Side-chain edits in a nanobody against a DUF2795 domain-containing protein

The target was a DUF2795 domain-containing protein from Actinoplanes.

Target sequence: MNFGDMSFHGGIQNFGGQNTNTQNNYAAPGDQVRGLLTAIRDEHPDPSYADREIAAIRGEIADGTPEARGHVQSRLRQLAASAGSTRTVVEAAAAIGAIVAGHWPL

Starting nanobody, with both chains numbered sequentially: EVQLVESGGGLVQPGGSLRLSCVGSGRSFRLYEMGWYRQAPGQEPEFLARISLGGSTNYADSVKGRFTISRDLAKSTVYLQMDYLKPEDTAVYYCNANSVLRGREAWGQGTQVTVSS

Structure prediction before any mutation:
Amino acid sequence: MNFGDMSFHGGIQNFGGQNTNTQNNYAAPGDQVRGLLTAIRDEHPDPSYADREIAAIRGEIADGTPEARGHVQSRLRQLAASAGSTRTVVEAAAAIGAIVAGHWPL
Amino acid sequence: EVQLVESGGGLVQPGGSLRLSCVGSGRSFRLYEMGWYRQAPGQEPEFLARISLGGSTNYADSVKGRFTISRDLAKSTVYLQMDYLKPEDTAVYYCNANSVLRGREAWGQGTQVTVSS
């Protein structure tokens, strides 16, 4: 996520590529993952399957070991693969995967 | 890509209230972290409020207690409730969307808020 280089057509001046206020920091990785899992639950074409996988993912997140991280990533791939044409699920799974790759344990 | 349109700005007396709306269009609106910023003439842009994907909120100290960010995912809309407005709140207010996956931002075109006695 790159917030520091702001360029747009609204009249705001370019920030120059750095965070100028600590209040601008993104939400904690765990909070972001929670919202993304909710998006998957709400939109996955197989609700019973998604519920089971999300419960398993939450358990692995609580476990927090390097092995659990791998299990989360594997389950996210399975959720994405089973999403059919539902892009919200695919994108949410990819986002969680990126977050847990860079922020583990959560 | 998400596109954002702000509305709700206007002229208000000190002590008054306004509610800004920011309607998002495009796919996967709920996958964006949403925020509000403002910029007064000759000043650096200022962060005001942010709402995370999980619904957690964060505020700049300058507006904490007076401004409230909220969202309605069904309407793809984020709001900024601004209470007890002061002349120093006069600025163009912008909403912002950030995708955690793609590092991409979207900005609205802004809405003017003028607080004048």
């Amino acid at each position: 996520m790159n917030f520091g280089d702001m360029s747009f057509h609204g009249g705001i001046q370019n920030f120059g590529g750095q965070n100028t206020n600590t209040q601008n920091n993104y939400a904690a990785p765990g909070d972001q993952v929670r919202g993304l899992l909710t998006a998957i639950r709400d939109e996955h074409p197989d609700p019973s399957y998604a519920d089971r996988e999300i419960a398993a993912i939450r358990g692995e997140i609580a476990d927090g070991t390097p092995e659990a991280r791998g299990h989360v990533q594997s389950r996210l791939r399975q959720l994405a693969a089973s999403a059919g044409s539902t892009r919200t699920v695919v994108e949410a799974a990819a986002a969680i995967g990126a977050i847990v790759a860079g922020h583990w344990p959560l | 890509e998400v596109q954002l349109v702000e509305s709700g700005g206007g002229l208000v007396q000190p002590g008054g209230s306004l509610r800004l709306s920011c309607v998002g269009s495009g796919r996967s609106f709920r996958l964006y972290e949403m925020g509000w910023y403002r910029q007064a003439p000759g000043q650096e842009p200022e962060f005001l409020a942010r709402i995370s994907l999980g619904g957690s909120t964060n505020y700049a100290d300058s507006v904490k207690g007076r401004f409230t960010i909220s969202r309605d995912l069904a309407k793809s809309t984020v709001y900024l409730q601004m209470d007890y407005l002061k002349p120093e709140d006069t600025a163009v207010y912008y909403c912002n969307a950030n995708s955690v996956l793609r590092g991409r931002e979207a900005w609205g075109q802004g809405t003017q808020v003028t607080v004048s006695s």

All structures and outcomes here were computed, and none was measured.

1. The first variant was R50S/N98K. In the binder's CDR2, R50 had hydrogen-bonded to the backbone of target N24 and N25 and lain against N24 and Y26, while N98 in CDR3 had no stable partner. The new complex was predicted to be tighter, and the variant became the incumbent. In a shifted pose, K98 rested on target Y26, S50 only grazed target N25, and framework F47 left target N24. Lysine's long, cationic chain suits an aromatic ring, but neither edit was tested alone.

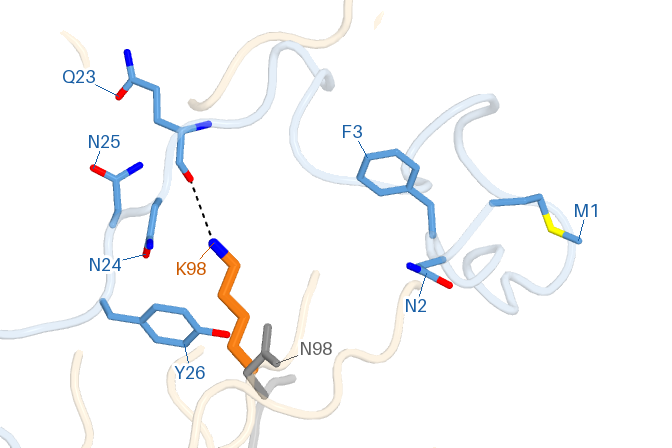
N98K near target N24, N25 and Y26, with the old side chain gray, the new one orange and target residues blue. These views use one predicted model apiece and draw its polar contacts as dashes; only those that persist from model to model count as bonds in the text.

2. E33Y/K98L changed two residues that lay against target Y26; E33, in CDR1, also hydrogen-bonded to the backbone of target A27. Predicted affinity fell far below the incumbent's, and no reliable pose emerged. Both charges beside the ring had gone, and hydrophobic bulk was apparently no substitute.

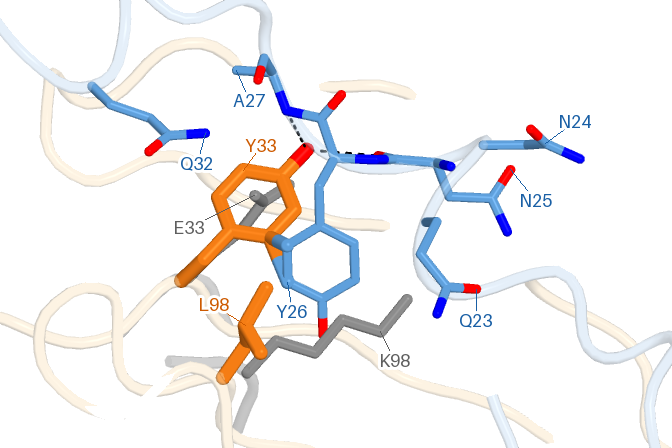
E33Y/K98L with target Y26, A27 and Q32.

3. G54A/E105R altered a CDR2 glycine that brushed target G35 and a CDR3 glutamate with no lasting contact. Binding was expected to be about the same, and the edits were not kept. The pose moved, leaving A54 just touching target D31 and G35, and R105 just touching target T22 and N25. Such glancing contacts probably contributed little.

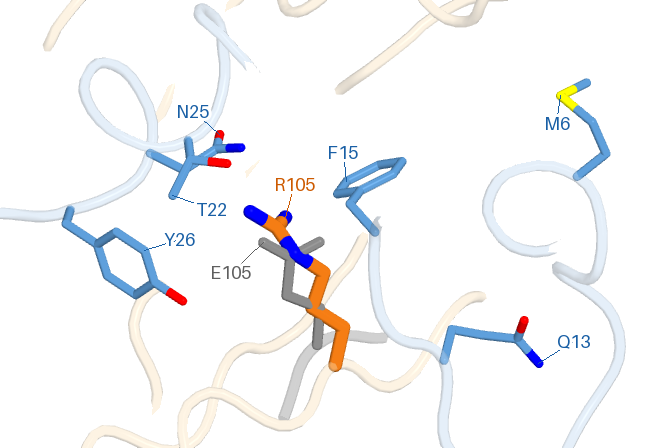
E105R with target T22, N25 and Y26.

4. K98S shortened the CDR3 residue resting on target Y26. The variant was modelled as binding less tightly than the incumbent and could not be placed with confidence. This single edit showed that the lysine mattered, presumably because serine lacked the reach and charge to engage the ring.

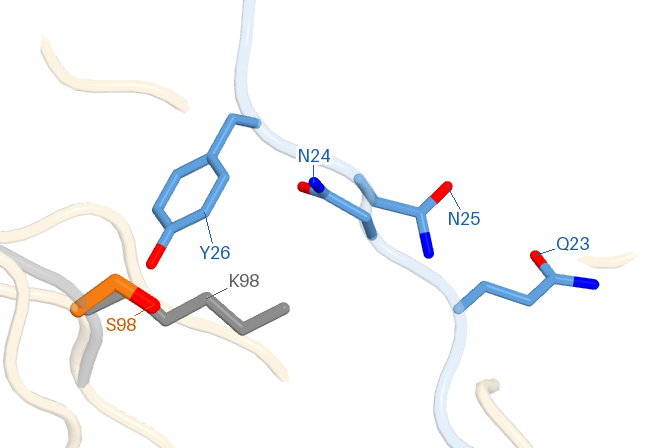
K98S laid onto the incumbent's pose, with target N24, N25 and Y26.

5. R27V/R102A removed two arginines. R27 in CDR1 had lain against target R87 despite their like charges, and R102 in CDR3 had no stable contact in the incumbent. The computed complex was weaker. The binder shifted, and V27 scarcely reached target R87. Lost packing may have outweighed any relief of repulsion, although R102A could also have contributed.

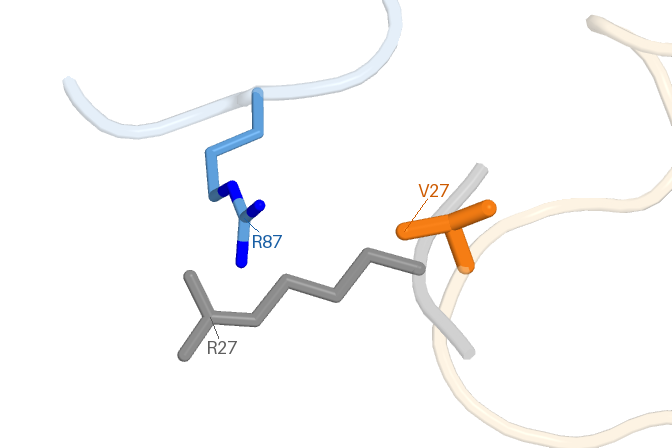
R27V with target R87.

6. K98L/V100P changed CDR3 at the lysine on target Y26 and at a valine that lightly touched target Q32 and A95. Predicted affinity diminished, and the binding geometry was uncertain. The loss of lysine was a plausible cause, and proline may also have constrained the loop unfavorably.

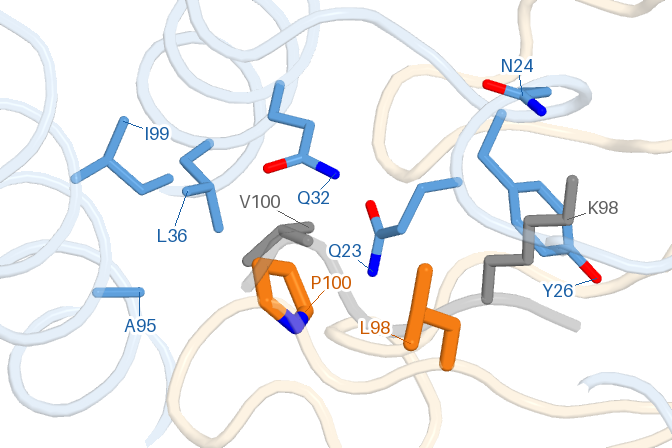
K98L/V100P with target Y26, Q32 and A95.

7. L53G/K98M replaced a CDR2 leucine seated on the target helix at G35 and L36, along with the lysine on target Y26. Together the edits were expected to make binding far weaker. No dependable pose was found. Glycine offered no side chain to cover the helix, and methionine kept lysine's approximate length without its charge; either loss could have mattered.

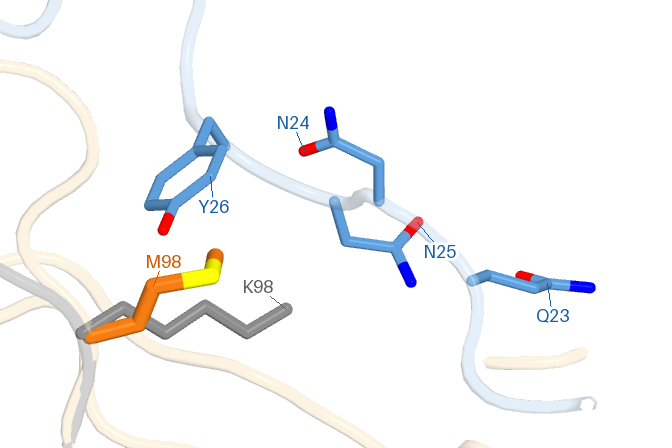
K98M laid onto the incumbent's pose, with target N24, N25 and Y26.

8. L53M/K98I again changed the residues facing target G35, L36 and Y26. This variant was predicted to bind far less tightly than the incumbent, and its placement was unresolved. Leucine to methionine is a mild exchange, so suspicion fell on the branched, uncharged isoleucine, though the pair did not separate the effects.

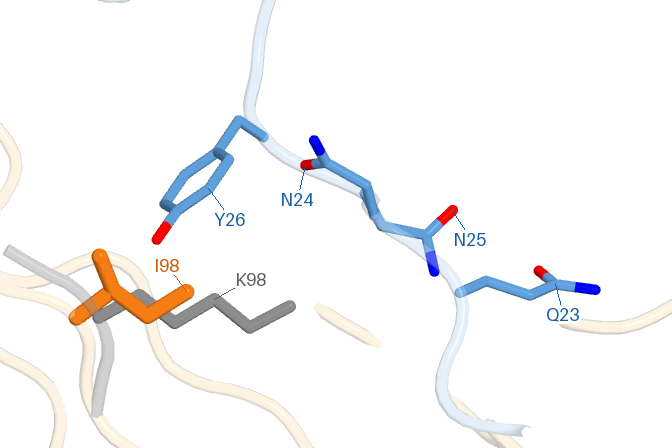
K98I laid onto the incumbent's pose, with target Q23 through Y26.

9. E33S/S52L replaced two hydrogen-bonding residues: E33 had bonded to the backbone of target A27 while touching Y26, and S52 in CDR2 had bonded to target D31. The modelled complex was less tight. In the altered pose, S33 had no stable partner and L52 lay against target N25, Y26 and A27. The new packing apparently did not repay the lost hydrogen bonds.

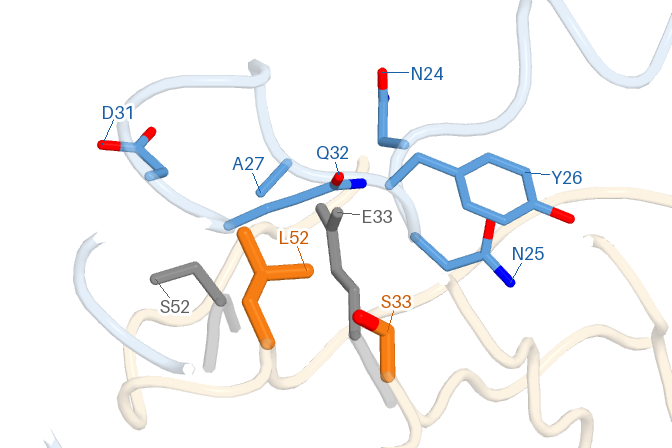
E33S/S52L with target N25, Y26, A27 and D31.

10. R30K changed a CDR1 arginine that formed salt bridges with target D42 and E43 and pressed against A39, D42 and T88. Computed affinity dropped sharply, and no trustworthy pose remained. Since the charge was conserved, the site probably required arginine's longer reach and flat guanidinium group, which can donate hydrogen bonds in several directions.

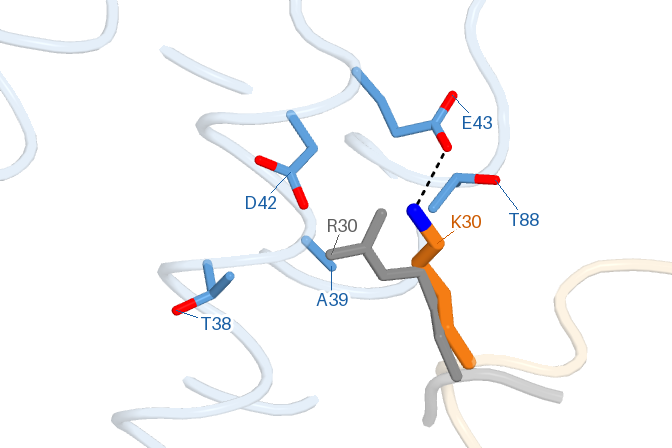
R30K with target A39, D42, E43 and T88.

11. G54R put an arginine where the CDR2 glycine had skimmed target G35. The edit was expected to weaken binding greatly. The variant had no well-defined pose, but so large a side chain may not have fitted this close to the target helix.

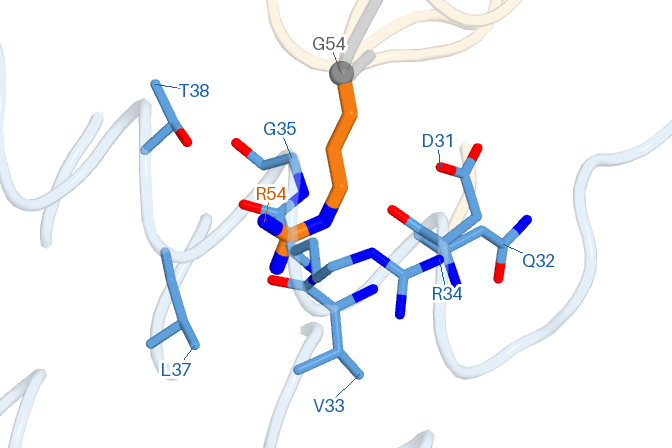
G54R laid onto the incumbent's pose, with target D31, R34, G35 and T38.

12. E33D/L101E shortened the glutamate at target Y26 and A27 and replaced a CDR3 leucine resting on target A95. The variant was predicted to bind much less tightly and could not be positioned reliably. Aspartate may have fallen short of the target backbone, and a carboxylate would have been costly to bury against alanine.

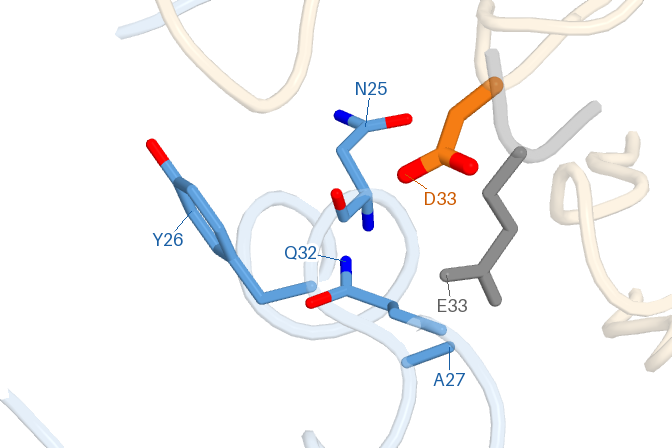
E33D with target Y26, A27 and Q32.

13. E33L/R102W put hydrophobic residues in place of the same glutamate and the unengaged CDR3 arginine. The resulting complex was computed to be weaker. As the pose moved, L33 met target N25 and Y26, while W102 found no steady partner. In the framework, Y37 gained a hydrogen bond to target N25 and F47 regained target N24. These additions seemingly failed to replace the bond to target A27, which a leucine side chain cannot make.

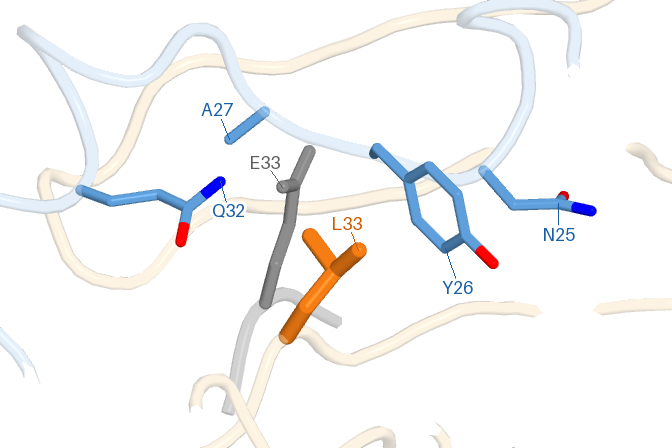
E33L with target N25, Y26 and A27.

14. S50T/G54D changed two CDR2 residues in faint contact with target N25 and G35, respectively. Predicted affinity declined. In the shifted complex, T50 had no stable contact, D54 only skirted target R34, G35 and T38, and binder E105 hydrogen-bonded to target Y26. These contacts did not clearly explain the decline.

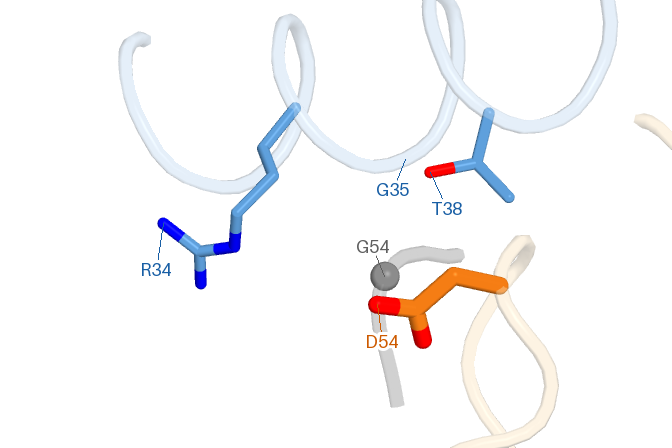
G54D with target R34, G35 and T38.

15. G54S introduced a small hydroxyl side chain at the glycine bordering target G35. The edit was expected to tighten binding and was carried into a new incumbent. The pose adjusted, and S54 hydrogen-bonded to target D31. Serine probably succeeded by being both compact and a donor, a combination that alanine, arginine and aspartate lacked.

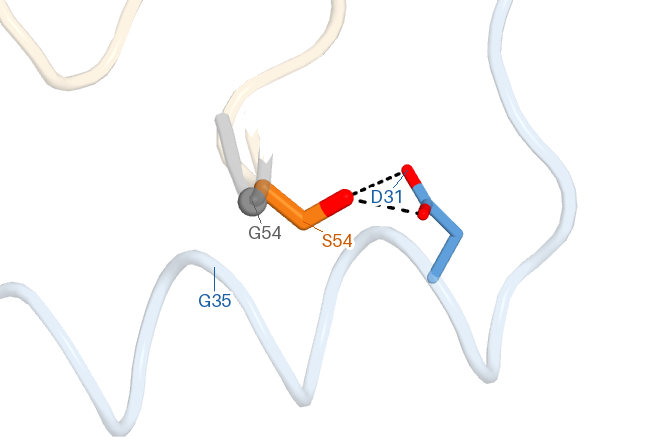
G54S with target D31 and G35.

16. R27D/V100L reversed the charge beside target R87 and enlarged the CDR3 valine, which now rested on target Q32. The variant was modelled as binding less tightly than the incumbent. D27 formed a salt bridge with target R87, L100 reached target Q32 and L36, and binder L101 met target E91. However, the pose shifted and binder S28 lost its hydrogen bond to E91, which may have cost more than the new contacts returned.

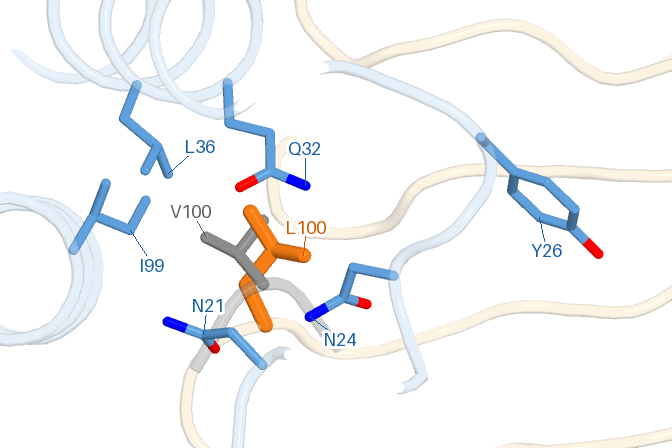
V100L with target Q32, L36 and I99.

17. S28R/S52E replaced a CDR1 serine hydrogen-bonded to target T88 and E91 and a CDR2 serine bonded to target D31. The predicted complex was far weaker, with no credible geometry. Arginine may have crowded a close-fitting site, and glutamate would have set a negative charge against target D31.

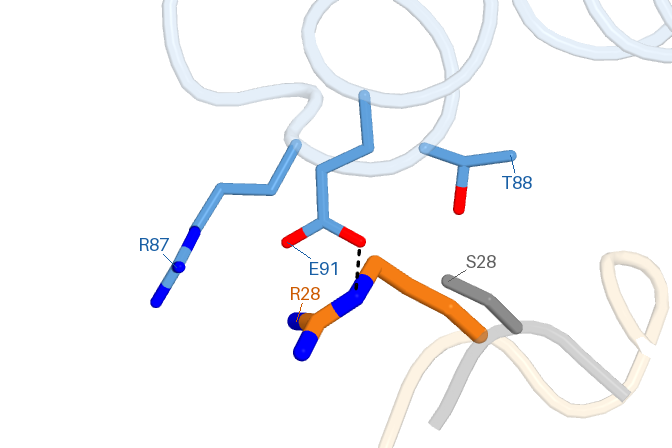
S28R with target R87, T88 and E91.

18. K98N/R104E made two changes in CDR3. K98 by now hydrogen-bonded to the backbone of target T22 and lay against T22 and Y26, while R104 only brushed Y26. Computed affinity fell steeply, and the pose was indeterminate. The result was consistent with the earlier losses of K98, although the charge reversal at 104 may have shared the responsibility.

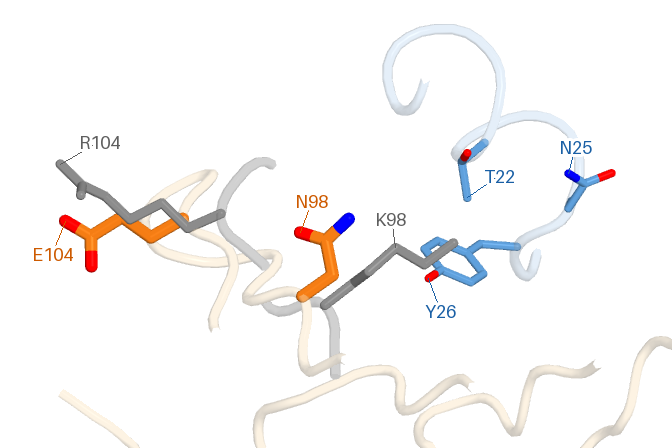
K98N/R104E with target T22, N25 and Y26.

19. L53M/R104M placed methionines at the CDR2 leucine on target G35 and L36 and at the CDR3 arginine near target Y26. The edits were expected to make binding tighter, and both were kept. M53 added target Q32 to the leucine's contacts, and M104 lay against target D5. In the shifted pose, binder E33 hydrogen-bonded to the backbone of target Y26, and framework Y37 and F47 closed against that tyrosine. Its fuller enclosure may explain the gain, which could not be assigned to either edit alone.

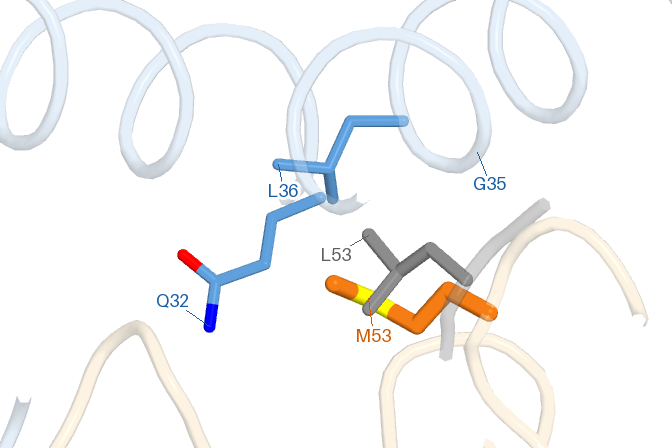
L53M with target Q32, G35 and L36.

The best design overall was R50S/L53M/G54S/N98K/R104M. It was predicted to bind far more tightly than the starting nanobody, through a confidently modelled interface.

Final sequence: EVQLVESGGGLVQPGGSLRLSCVGSGRSFRLYEMGWYRQAPGQEPEFLASISMSGSTNYADSVKGRFTISRDLAKSTVYLQMDYLKPEDTAVYYCNAKSVLRGMEAWGQGTQVTVSS

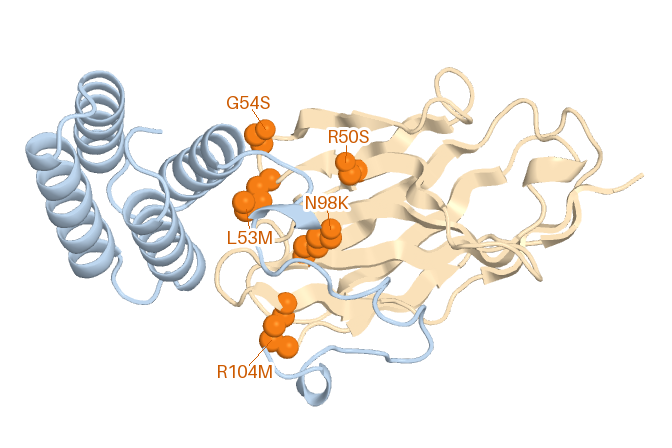
The final complex, with the target pale blue, the binder pale orange and side chains that differ from the start as orange spheres.

The predictions favored a binder that surrounded Y26 in the target's loop while holding the neighboring helices. At Y26, they favored lysine at binder position 98 and a glutamate at 33 that reached the target backbone, supported by binder Y37, F47, S50 and N96. On the helices, they favored arginine at 30 for target D42 and E43, and small hydrogen-bond donors elsewhere: serine at 28 for target T88 and E91, and serines at 52, 54 and 56 around target D31.

Nonpolar side chains completed the favored interface, with M53 on target Q32, G35 and L36, V100 on target Q32 and I99, L101 on target E91, A94 and A95, and M104 on target D5. Framework P45, Y94 and W107 covered the target loop around I12 and F15, though they were never varied.

The predictions argued most directly against lysine at 30, serine at 98 and arginine at 54. Paired edits also cautioned against other replacements of K98 or E33, acidic residues at 52 or 101, and bulk at 28. Even the like-charge pairing of binder R27 with target R87 was better left in place in the variants tried, and new contacts were generally a poor exchange for hydrogen bonds at 28, 33 or 52.